# Fitting an antibody to an anti-sigma F factor antagonist

The starting design is an antibody Fv that sits against a largely helical face of the anti-sigma F factor antagonist from Bacillota.

Target: MGEIVKVKDDMLKINLKGEIDHHIASIIKDEIDRYIEKHKIKNILFNFKDVSFMDSSGVGMIIGRYKKLQKTGGKIGVIYLTPQVKKIFDISGLLNIVNCFRDEREAIEKL

Starting design: VH: QITLKESGPTLVKPTQTLTLTCTVSGFSLNQYAVHWIRQPPGKALEWLGVIFGGGKTLYNAAFMSRLTITKDNSKNQVVLTMNNMDPVDTATYYCARDEDDIFGFQYWGQGTLVTVSS VL: DIQMTQSPSSLSASVGDRVTITCKASQDIINSVAWYQQKPGKAPKLLIYDASKRHTGVPDRFSGSGYGTDFTFTISSLQPEDIATYFCQQNFIIRPTFGQGTKLEIK

Co-folded model of the target and the binder:
Amino acid sequence: MGEIVKVKDDMLKINLKGEIDHHIASIIKDEIDRYIEKHKIKNILFNFKDVSFMDSSGVGMIIGRYKKLQKTGGKIGVIYLTPQVKKIFDISGLLNIVNCFRDEREAIEKL
Amino acid sequence: QITLKESGPTLVKPTQTLTLTCTVSGFSLNQYAVHWIRQPPGKALEWLGVIFGGGKTLYNAAFMSRLTITKDNSKNQVVLTMNNMDPVDTATYYCARDEDDIFGFQYWGQGTLVTVSS
Amino acid sequence: DIQMTQSPSSLSASVGDRVTITCKASQDIINSVAWYQQKPGKAPKLLIYDASKRHTGVPDRFSGSGYGTDFTFTISSLQPEDIATYFCQQNFIIRPTFGQGTKLEIK
Repeated sequence: MGEIVKVKDDMLKINLKGEIDHHIASIIKDEIDRYIEKHKIKNILFNFKDVSFMDSSGVGMIIGRYKKLQKTGGKIGVIYLTPQVKKIFDISGLLNIVNCFRDEREAIEKL
Repeated sequence: QITLKESGPTLVKPTQTLTLTCTVSGFSLNQYAVHWIRQPPGKALEWLGVIFGGGKTLYNAAFMSRLTITKDNSKNQVVLTMNNMDPVDTATYYCARDEDDIFGFQYWGQGTLVTVSS
Repeated sequence: DIQMTQSPSSLSASVGDRVTITCKASQDIINSVAWYQQKPGKAPKLLIYDASKRHTGVPDRFSGSGYGTDFTFTISSLQPEDIATYFCQQNFIIRPTFGQGTKLEIK
């Protein structure tokens, strides 16, 4: 289970943890959507530092949030992709729609 | 009322460039993604690409080298450009609107048949 | 790419029959399947999304089910106006792919 933290006035950081399967992806989706509605979130940063695996349900969760953020010109950033997760990003096409950063400081500055 | 309509040439010679325009009404192109999808006669639909509200494009790798999708938000137009047409590219070409919360295409244009022949 | 393998490729049934069409995805796509009806010369019409949710205005005789890789589309009591080609679509990843279609005819 991960932690969701608001950073800046309009950025949400999602500290993902463990394996991102259908159940976890559904929970994260619902929490993000609640925050977007309540707090006018423009940008989302996903932190993959503690993620060991992500299946295609995690891919769908990220794509869906990308589509929602496009309505306000918002962006998705990711940090700390492991080789395994990065490979999933490659084959799913996610690298074409997310912004990769070295760390949170860079993401906050540039996102 | 949400509508999409494809327009452009219906006959193209081999090696020529196809340009099709999708004109939309009832929604803003900066709010919704628009896809191009084609259907060869008697065959399955083939996804060609998408342009998102923010302007980013993604293409089917099989067509990537000869396919460009652009848009003009103020004119409500999405433009498909496909180079080096071949008879196997004969198909009905559709534009369709992406939906946020429905994993499916609810709104399609009527389609335009493009025949590629000498 | 995620392949959608649809079966049967065609079928013939009588008015009032229960019709079943299947799609198999080449990988787990959870419930990210839509089903379409397409009549000759027309754009596809969305019937079912999220594997089982009926789109607005779609008659109750149309339904869908499935999870993971195996999906089923059902017409509970076939009507004459249901003559069409039906196909599935995955929208789980950015690049959607489509089943090859099932041509439905009335006996």

All structures here are computed, so every effect on binding is a prediction, not a measurement. Numbering is sequential along each chain. Antibody residues are labelled heavy or light, and unlabelled residues belong to the target.

Heavy Asp98, Asp100 and Asp101, in CDR-H3, form salt bridges with the target's Lys67, Lys71 and Lys68, respectively. CDR-H2 lies against Tyr66, Gln70, Asn96 and Ile97, while CDR-L3 covers Ser56, Ser57 and a nonpolar patch around Ile63. Each step makes substitutions in the baseline, the best design so far.

## CDR-H2 and the light chain loops

Step 1 combines heavy G53Q, heavy L58F and light I30N. The original residues graze Gln70, rest on Asn96 and lean against His22, respectively. Once these substitutions are introduced, the predicted interaction weakens. The variant cannot be placed reliably on the target, so its contacts offer no explanation, and the starting design remains the baseline.

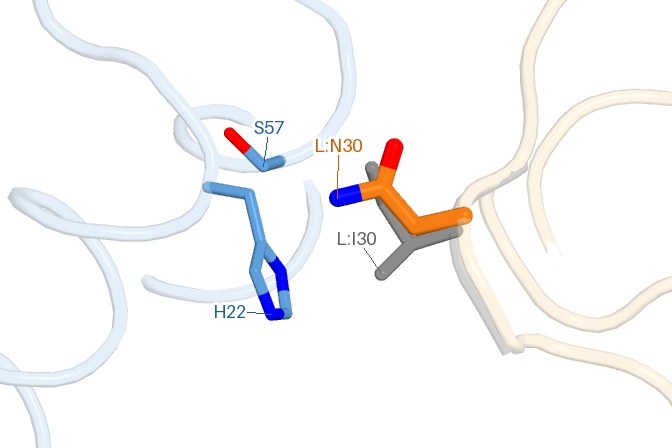
Light I30N overlaid on the earlier pose near His22 and Ser57, with the old side chain gray, the new one orange and target residues blue. These views use one predicted model apiece and draw its polar contacts as dashes; some don't hold up in repeat predictions, and the text doesn't count them.

Step 2 pairs heavy L58N with light F92L, replacing the leucine on Asn96 and the ring that covers Ser56 and Ser57. Relative to the baseline, the pair is likely detrimental to binding, and it is dropped. No dependable pose emerges, though both substitutions reduce nonpolar surface, which may loosen the packing.

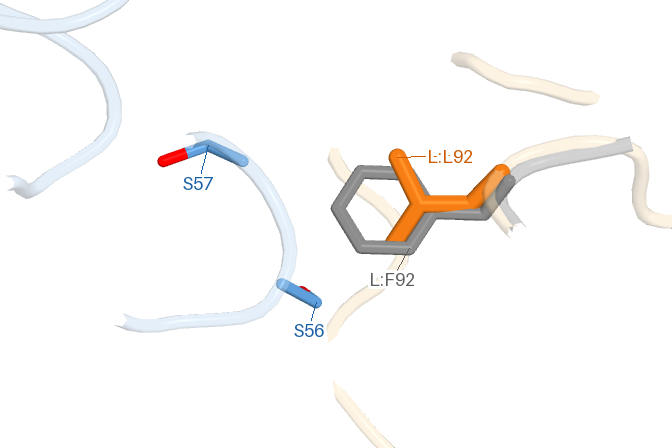
Light F92L beside the target's Ser56 and Ser57.

Step 3 tries heavy L58S, again opposite Asn96, with light I94T, whose isoleucine touches Ile63, Gly93 and Ile97. There is reason to expect that this makes binding much weaker, so neither is kept. The new geometry is uncertain, but small hydroxyl-bearing side chains would plausibly cover this partly greasy surface poorly.

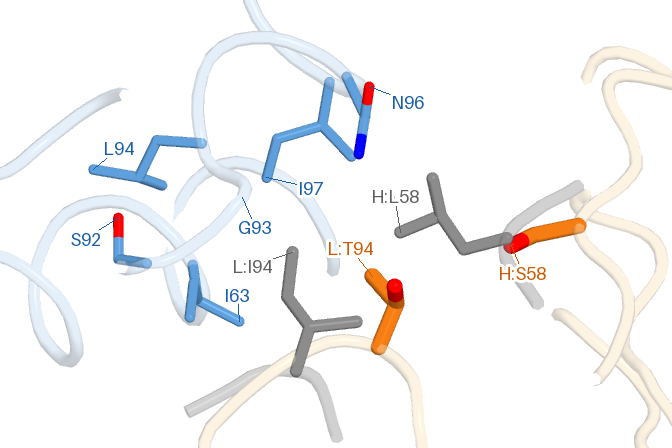
Light I94T and heavy L58S with the target's Ile63, Gly93, Asn96 and Ile97.

## The target's lysines and Ser56

Step 4 makes heavy D98Q and heavy D101Q, changing the aspartates paired with Lys67 and Lys68. The binder bearing both is predicted to stick far worse than the baseline and is set aside. It has no trustworthy pose. Glutamine can hydrogen bond but carries no charge, so lost attraction to the lysines is a likely cause.

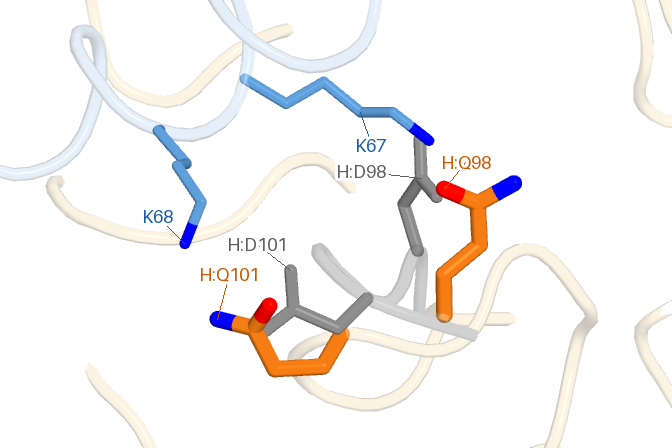
Heavy D98Q and D101Q overlaid on the earlier pose beside the target's Lys67 and Lys68.

Step 5 joins heavy Q31M, where glutamine lies against Lys71, to light F92H, over Ser56 and Ser57. The variant is expected to bind worse, leaving the baseline unchanged. Histidine's smaller, more polar ring may be a poor stand-in for phenylalanine, but with two substitutions and no settled pose, the cause stays open.

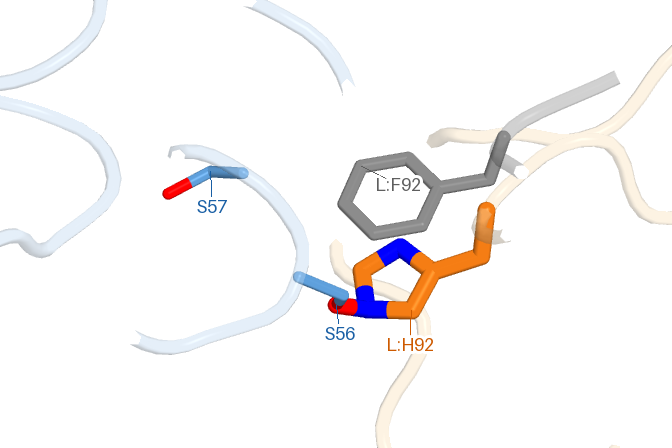
Light F92H next to the target's Ser56 and Ser57.

## Around CDR-L1

Step 6 makes light I30F alone, replacing the isoleucine that touches His22. The predicted consequence for complex formation is a large gain, and this becomes the baseline. The phenylalanine settles against a different patch, made of Phe53, Asp55, Ser56 and Ile88, while heavy Asp101 picks up a contact with Lys29. The broad ring probably buries more surface than isoleucine can, and the change of partners suggests that the antibody also sits somewhat differently.

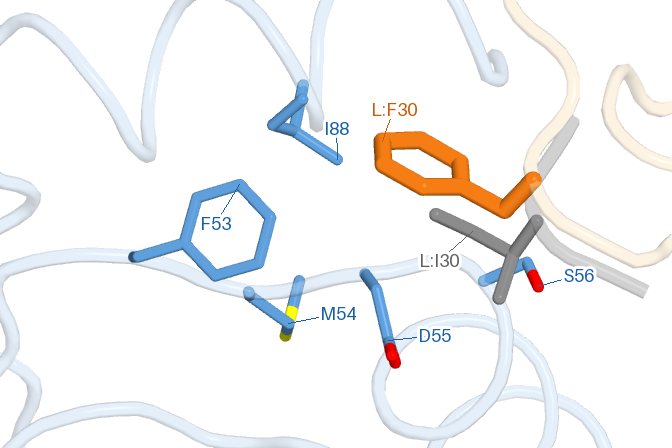
Light I30F near the target's Phe53, Asp55, Ser56 and Ile88, with the old binder overlaid on the new pose.

Step 7 introduces light S32Y at a serine that hydrogen bonds to Ser56. With tyrosine in place, the modelled interaction weakens sharply, so serine stays. The tyrosine only brushes Ser57 and Gly60, and the original bond is gone. Light Asn31 also loses its bond to Ser56, and light Phe30 leaves the target's Phe53, although the backbone of heavy Gly53 gains a bond to Gln70. The ring seems too bulky for this close approach.

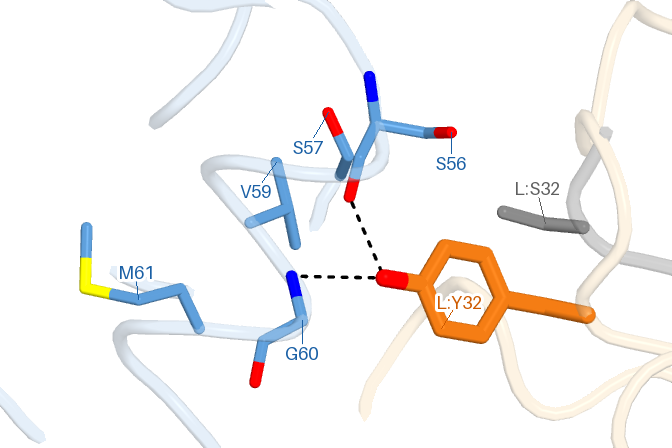
Light S32Y among the target's Ser56, Ser57 and Gly60.

Step 8 combines heavy D98E, at the salt bridge to Lys67, with light I29P, where isoleucine just reaches Ser56. The combination is likely very harmful to binding and is discarded. No pose is reliable enough to show why. Glutamate keeps the charge but may overshoot its partner, while proline could distort the loop carrying light Phe30.

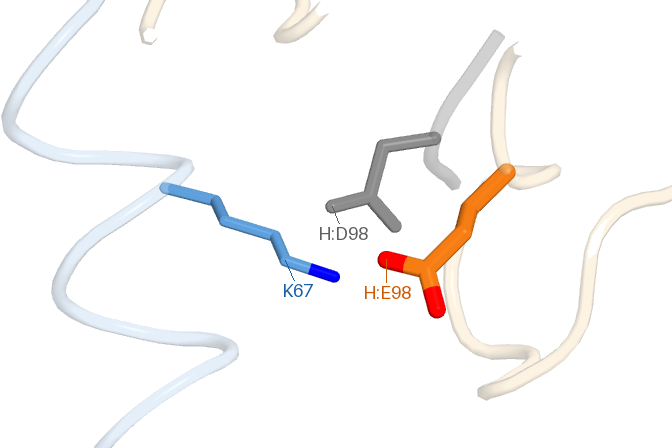
Heavy D98E overlaid on the earlier pose beside the target's Lys67.

## The Gly60 helix and CDR-L3

Step 9 makes heavy F103R and light I93L. The phenylalanine rests on Gly60, and the isoleucine on Ile91 and Ser92. There is reason to expect stronger binding, and both substitutions enter the baseline. Arginine still covers Gly60 and adds a hydrogen bond to the Ser56 backbone, leucine keeps its predecessor's partners, and heavy Phe52 gains contact with Ile97. The new bond may help, but neither substitution is tested alone.

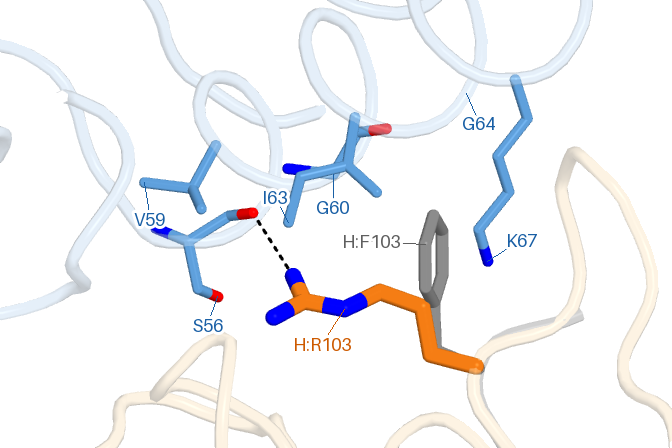
Heavy F103R with the target's Ser56, Gly60 and Ile63.

Step 10 brings together heavy N30T, G53A and R103F. The asparagine skims Gln70 and Lys71, the glycine skims Gln70, and the arginine contacts Ser56 and Gly60. This binder is predicted to hold on far less well than the baseline, which stands.

The threonine grazes Lys71, the alanine meets Gln70 and Lys71, and the phenylalanine covers Gly60 and Ile63 without the Ser56 bond. Heavy Gly54 gains a backbone bond with Gln70, but heavy Phe52 loses Ile97 and light Phe30 loses Ile88. These mixed changes do not readily explain so large a drop.

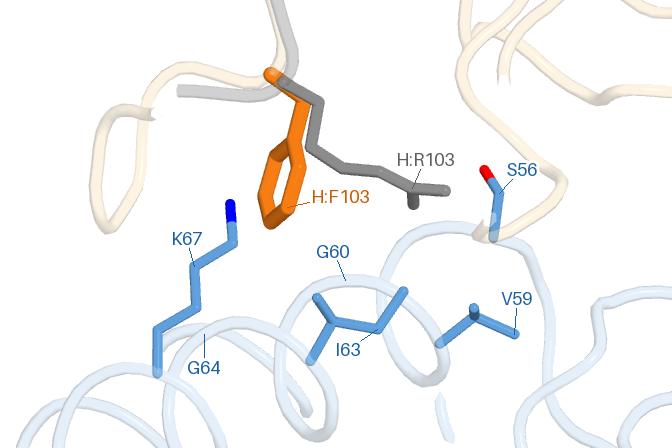
Heavy R103F facing the target's Ser56, Gly60 and Ile63.

Step 11 pairs light S32T with light I94V. The serine bonds to Ser56, while the isoleucine touches Gly93 and Ile97 and shares a backbone hydrogen bond with Ser92. The variant is computed to bind much worse and is not kept. Valine preserves the isoleucine's contacts, but threonine loses the Ser56 bond. Heavy Asp101 also parts from Lys29 and the like-charged Asp33. Together with step 7, this suggests that light position 32 has little spare room, though valine may share the blame.

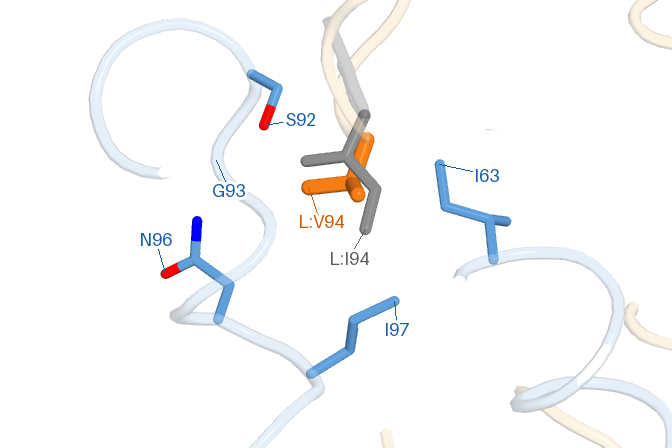
Light I94V near the target's Ser92, Gly93 and Ile97.

## The flanks at Gln70 and Ile91

Step 12 tries heavy N30V, on the fringe of Gln70 and Lys71, with light F92E, whose ring now lies against Ser56, Val59, Ile91 and Ser92. The expected result for complex formation is a large loss, and the baseline holds. No convincing pose is found, but burying a carboxylate beside valine and isoleucine would probably be costly.

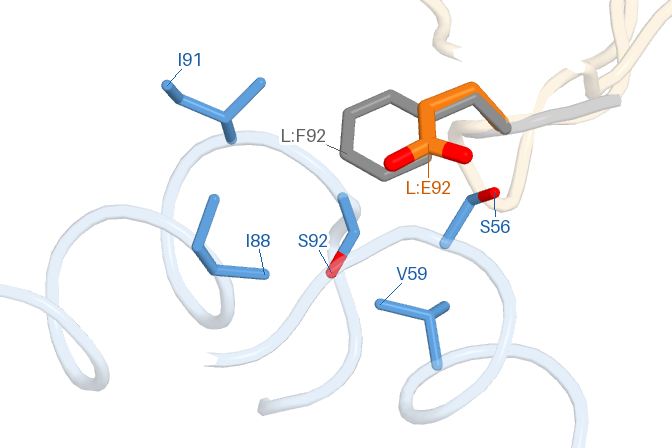
Light F92E overlaid on the earlier pose among the target's Ser56, Val59, Ile88, Ile91 and Ser92.

Step 13 makes heavy N30T by itself, at the asparagine that skims Gln70 and Lys71. Once it is introduced, the predicted interaction persists essentially unaltered, and the baseline keeps asparagine. Threonine makes the same glancing contacts, so presumably neither side chain contributes much here.

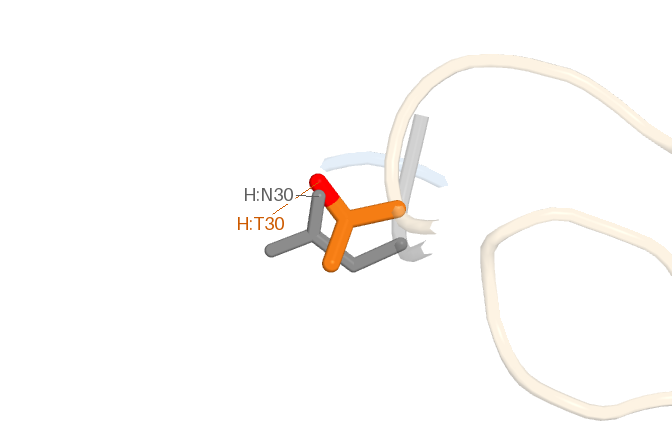
Heavy N30T, with no target residue close enough to draw.

Step 14 combines heavy G53A, heavy R103F and light L93M. The glycine barely reaches Gln70, the arginine contacts Ser56 and Gly60, and the leucine touches Ile91 and Ser92. Relative to the baseline, this set is likely beneficial for binding, and all three are carried forward.

Alanine fits against Gln70 and Lys71, phenylalanine covers Gly60 and Ile63, and methionine rests on Ser92. Heavy Gly54 gains a backbone bond with Gln70 and heavy Asp98 presses against Lys67, while heavy Phe52 loses Ile97. Step 10 shares both heavy substitutions, so they do not guarantee a gain. The difference may lie in having light Met93 or in omitting heavy Thr30 from this combination, and the contacts do not settle which.

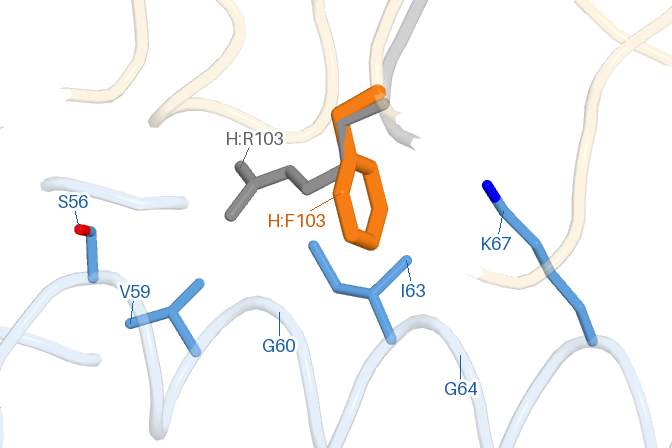
Heavy R103F alongside the target's Ser56, Gly60 and Ile63.

Step 15 makes heavy G54F, at a glycine whose backbone hydrogen bonds to Gln70. There is reason to expect far weaker binding, so glycine stays. The bonds survive and the ring adds contacts with Gln70, Thr72 and Gly73. However, heavy Phe52 loses Lys67, heavy Ala53 loses Lys71, and heavy Asp100 loses a salt bridge to Lys68. Making room for the ring appears to pull other residues off the lysines.

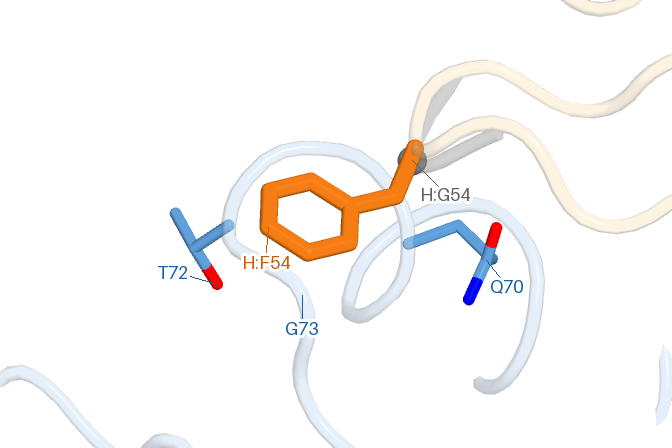
Heavy G54F beside the target's Gln70, Thr72 and Gly73.

Step 16 introduces heavy K56R, heavy E99Y and light F92N. The lysine lightly touches Tyr66, Gln70 and Asn96, the glutamate's backbone bonds to Lys67, and the phenylalanine sits among Ser56, Val59, Ile88, Ile91 and Ser92. The binder bearing all three is predicted to stick far worse than the baseline and is dropped. Its pose is unresolved. Losing the ring at light position 92 is a plausible cause, though not an isolated one.

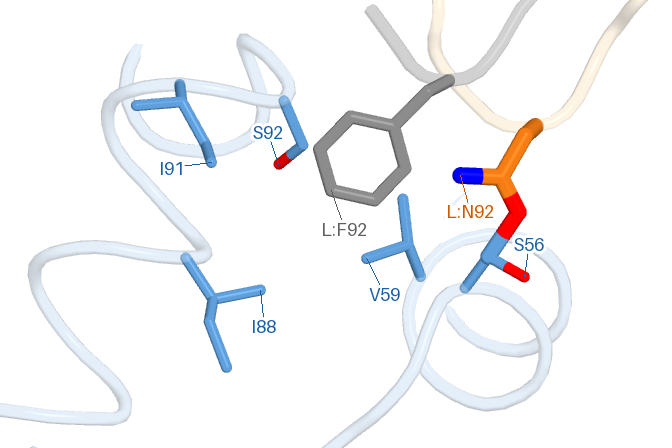
Light F92N with the target's Ser56, Val59, Ile88, Ile91 and Ser92.

## The whole interface

The best design comes from step 14 and is predicted to bind far better than the start, with a confidently modelled interface. Its net substitutions are heavy G53A, light I30F and light I93M.

Final design: VH: QITLKESGPTLVKPTQTLTLTCTVSGFSLNQYAVHWIRQPPGKALEWLGVIFAGGKTLYNAAFMSRLTITKDNSKNQVVLTMNNMDPVDTATYYCARDEDDIFGFQYWGQGTLVTVSS VL: DIQMTQSPSSLSASVGDRVTITCKASQDIFNSVAWYQQKPGKAPKLLIYDASKRHTGVPDRFSGSGYGTDFTFTISSLQPEDIATYFCQQNFMIRPTFGQGTKLEIK

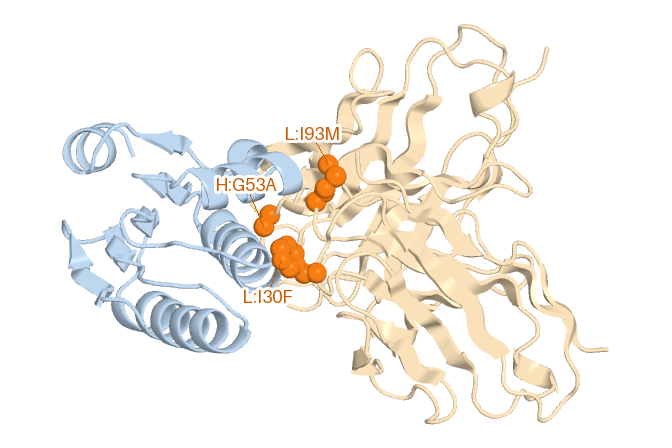
The final complex, with the target pale blue, the binder pale orange and side chains that differ from the start as orange spheres.

The predictions favor nonpolar packing from the light chain. The clearest case is light Phe30, against the target's Phe53 and Ile88. They also favor light Phe92 beside Val59 and Ile91, light Ile94 on Gly93 and Ile97, and heavy Leu58 on Asn96, although these three are only ever replaced alongside other residues. The target's Ser56 is best served by the small hydrogen bonding side chain of light Ser32.

Opposite the target's basic helix, the models favor aspartates at heavy positions 98, 100 and 101, with small residues at heavy 53 and 54 letting the backbone approach Gln70. Heavy position 103 can cover Gly60 with phenylalanine or arginine, depending on the accompanying substitutions. The predictions argue against neutralizing the acidic loop, putting polar side chains on the nonpolar patches, and adding bulk at light 32 or heavy 54, where a larger side chain can cost contacts elsewhere.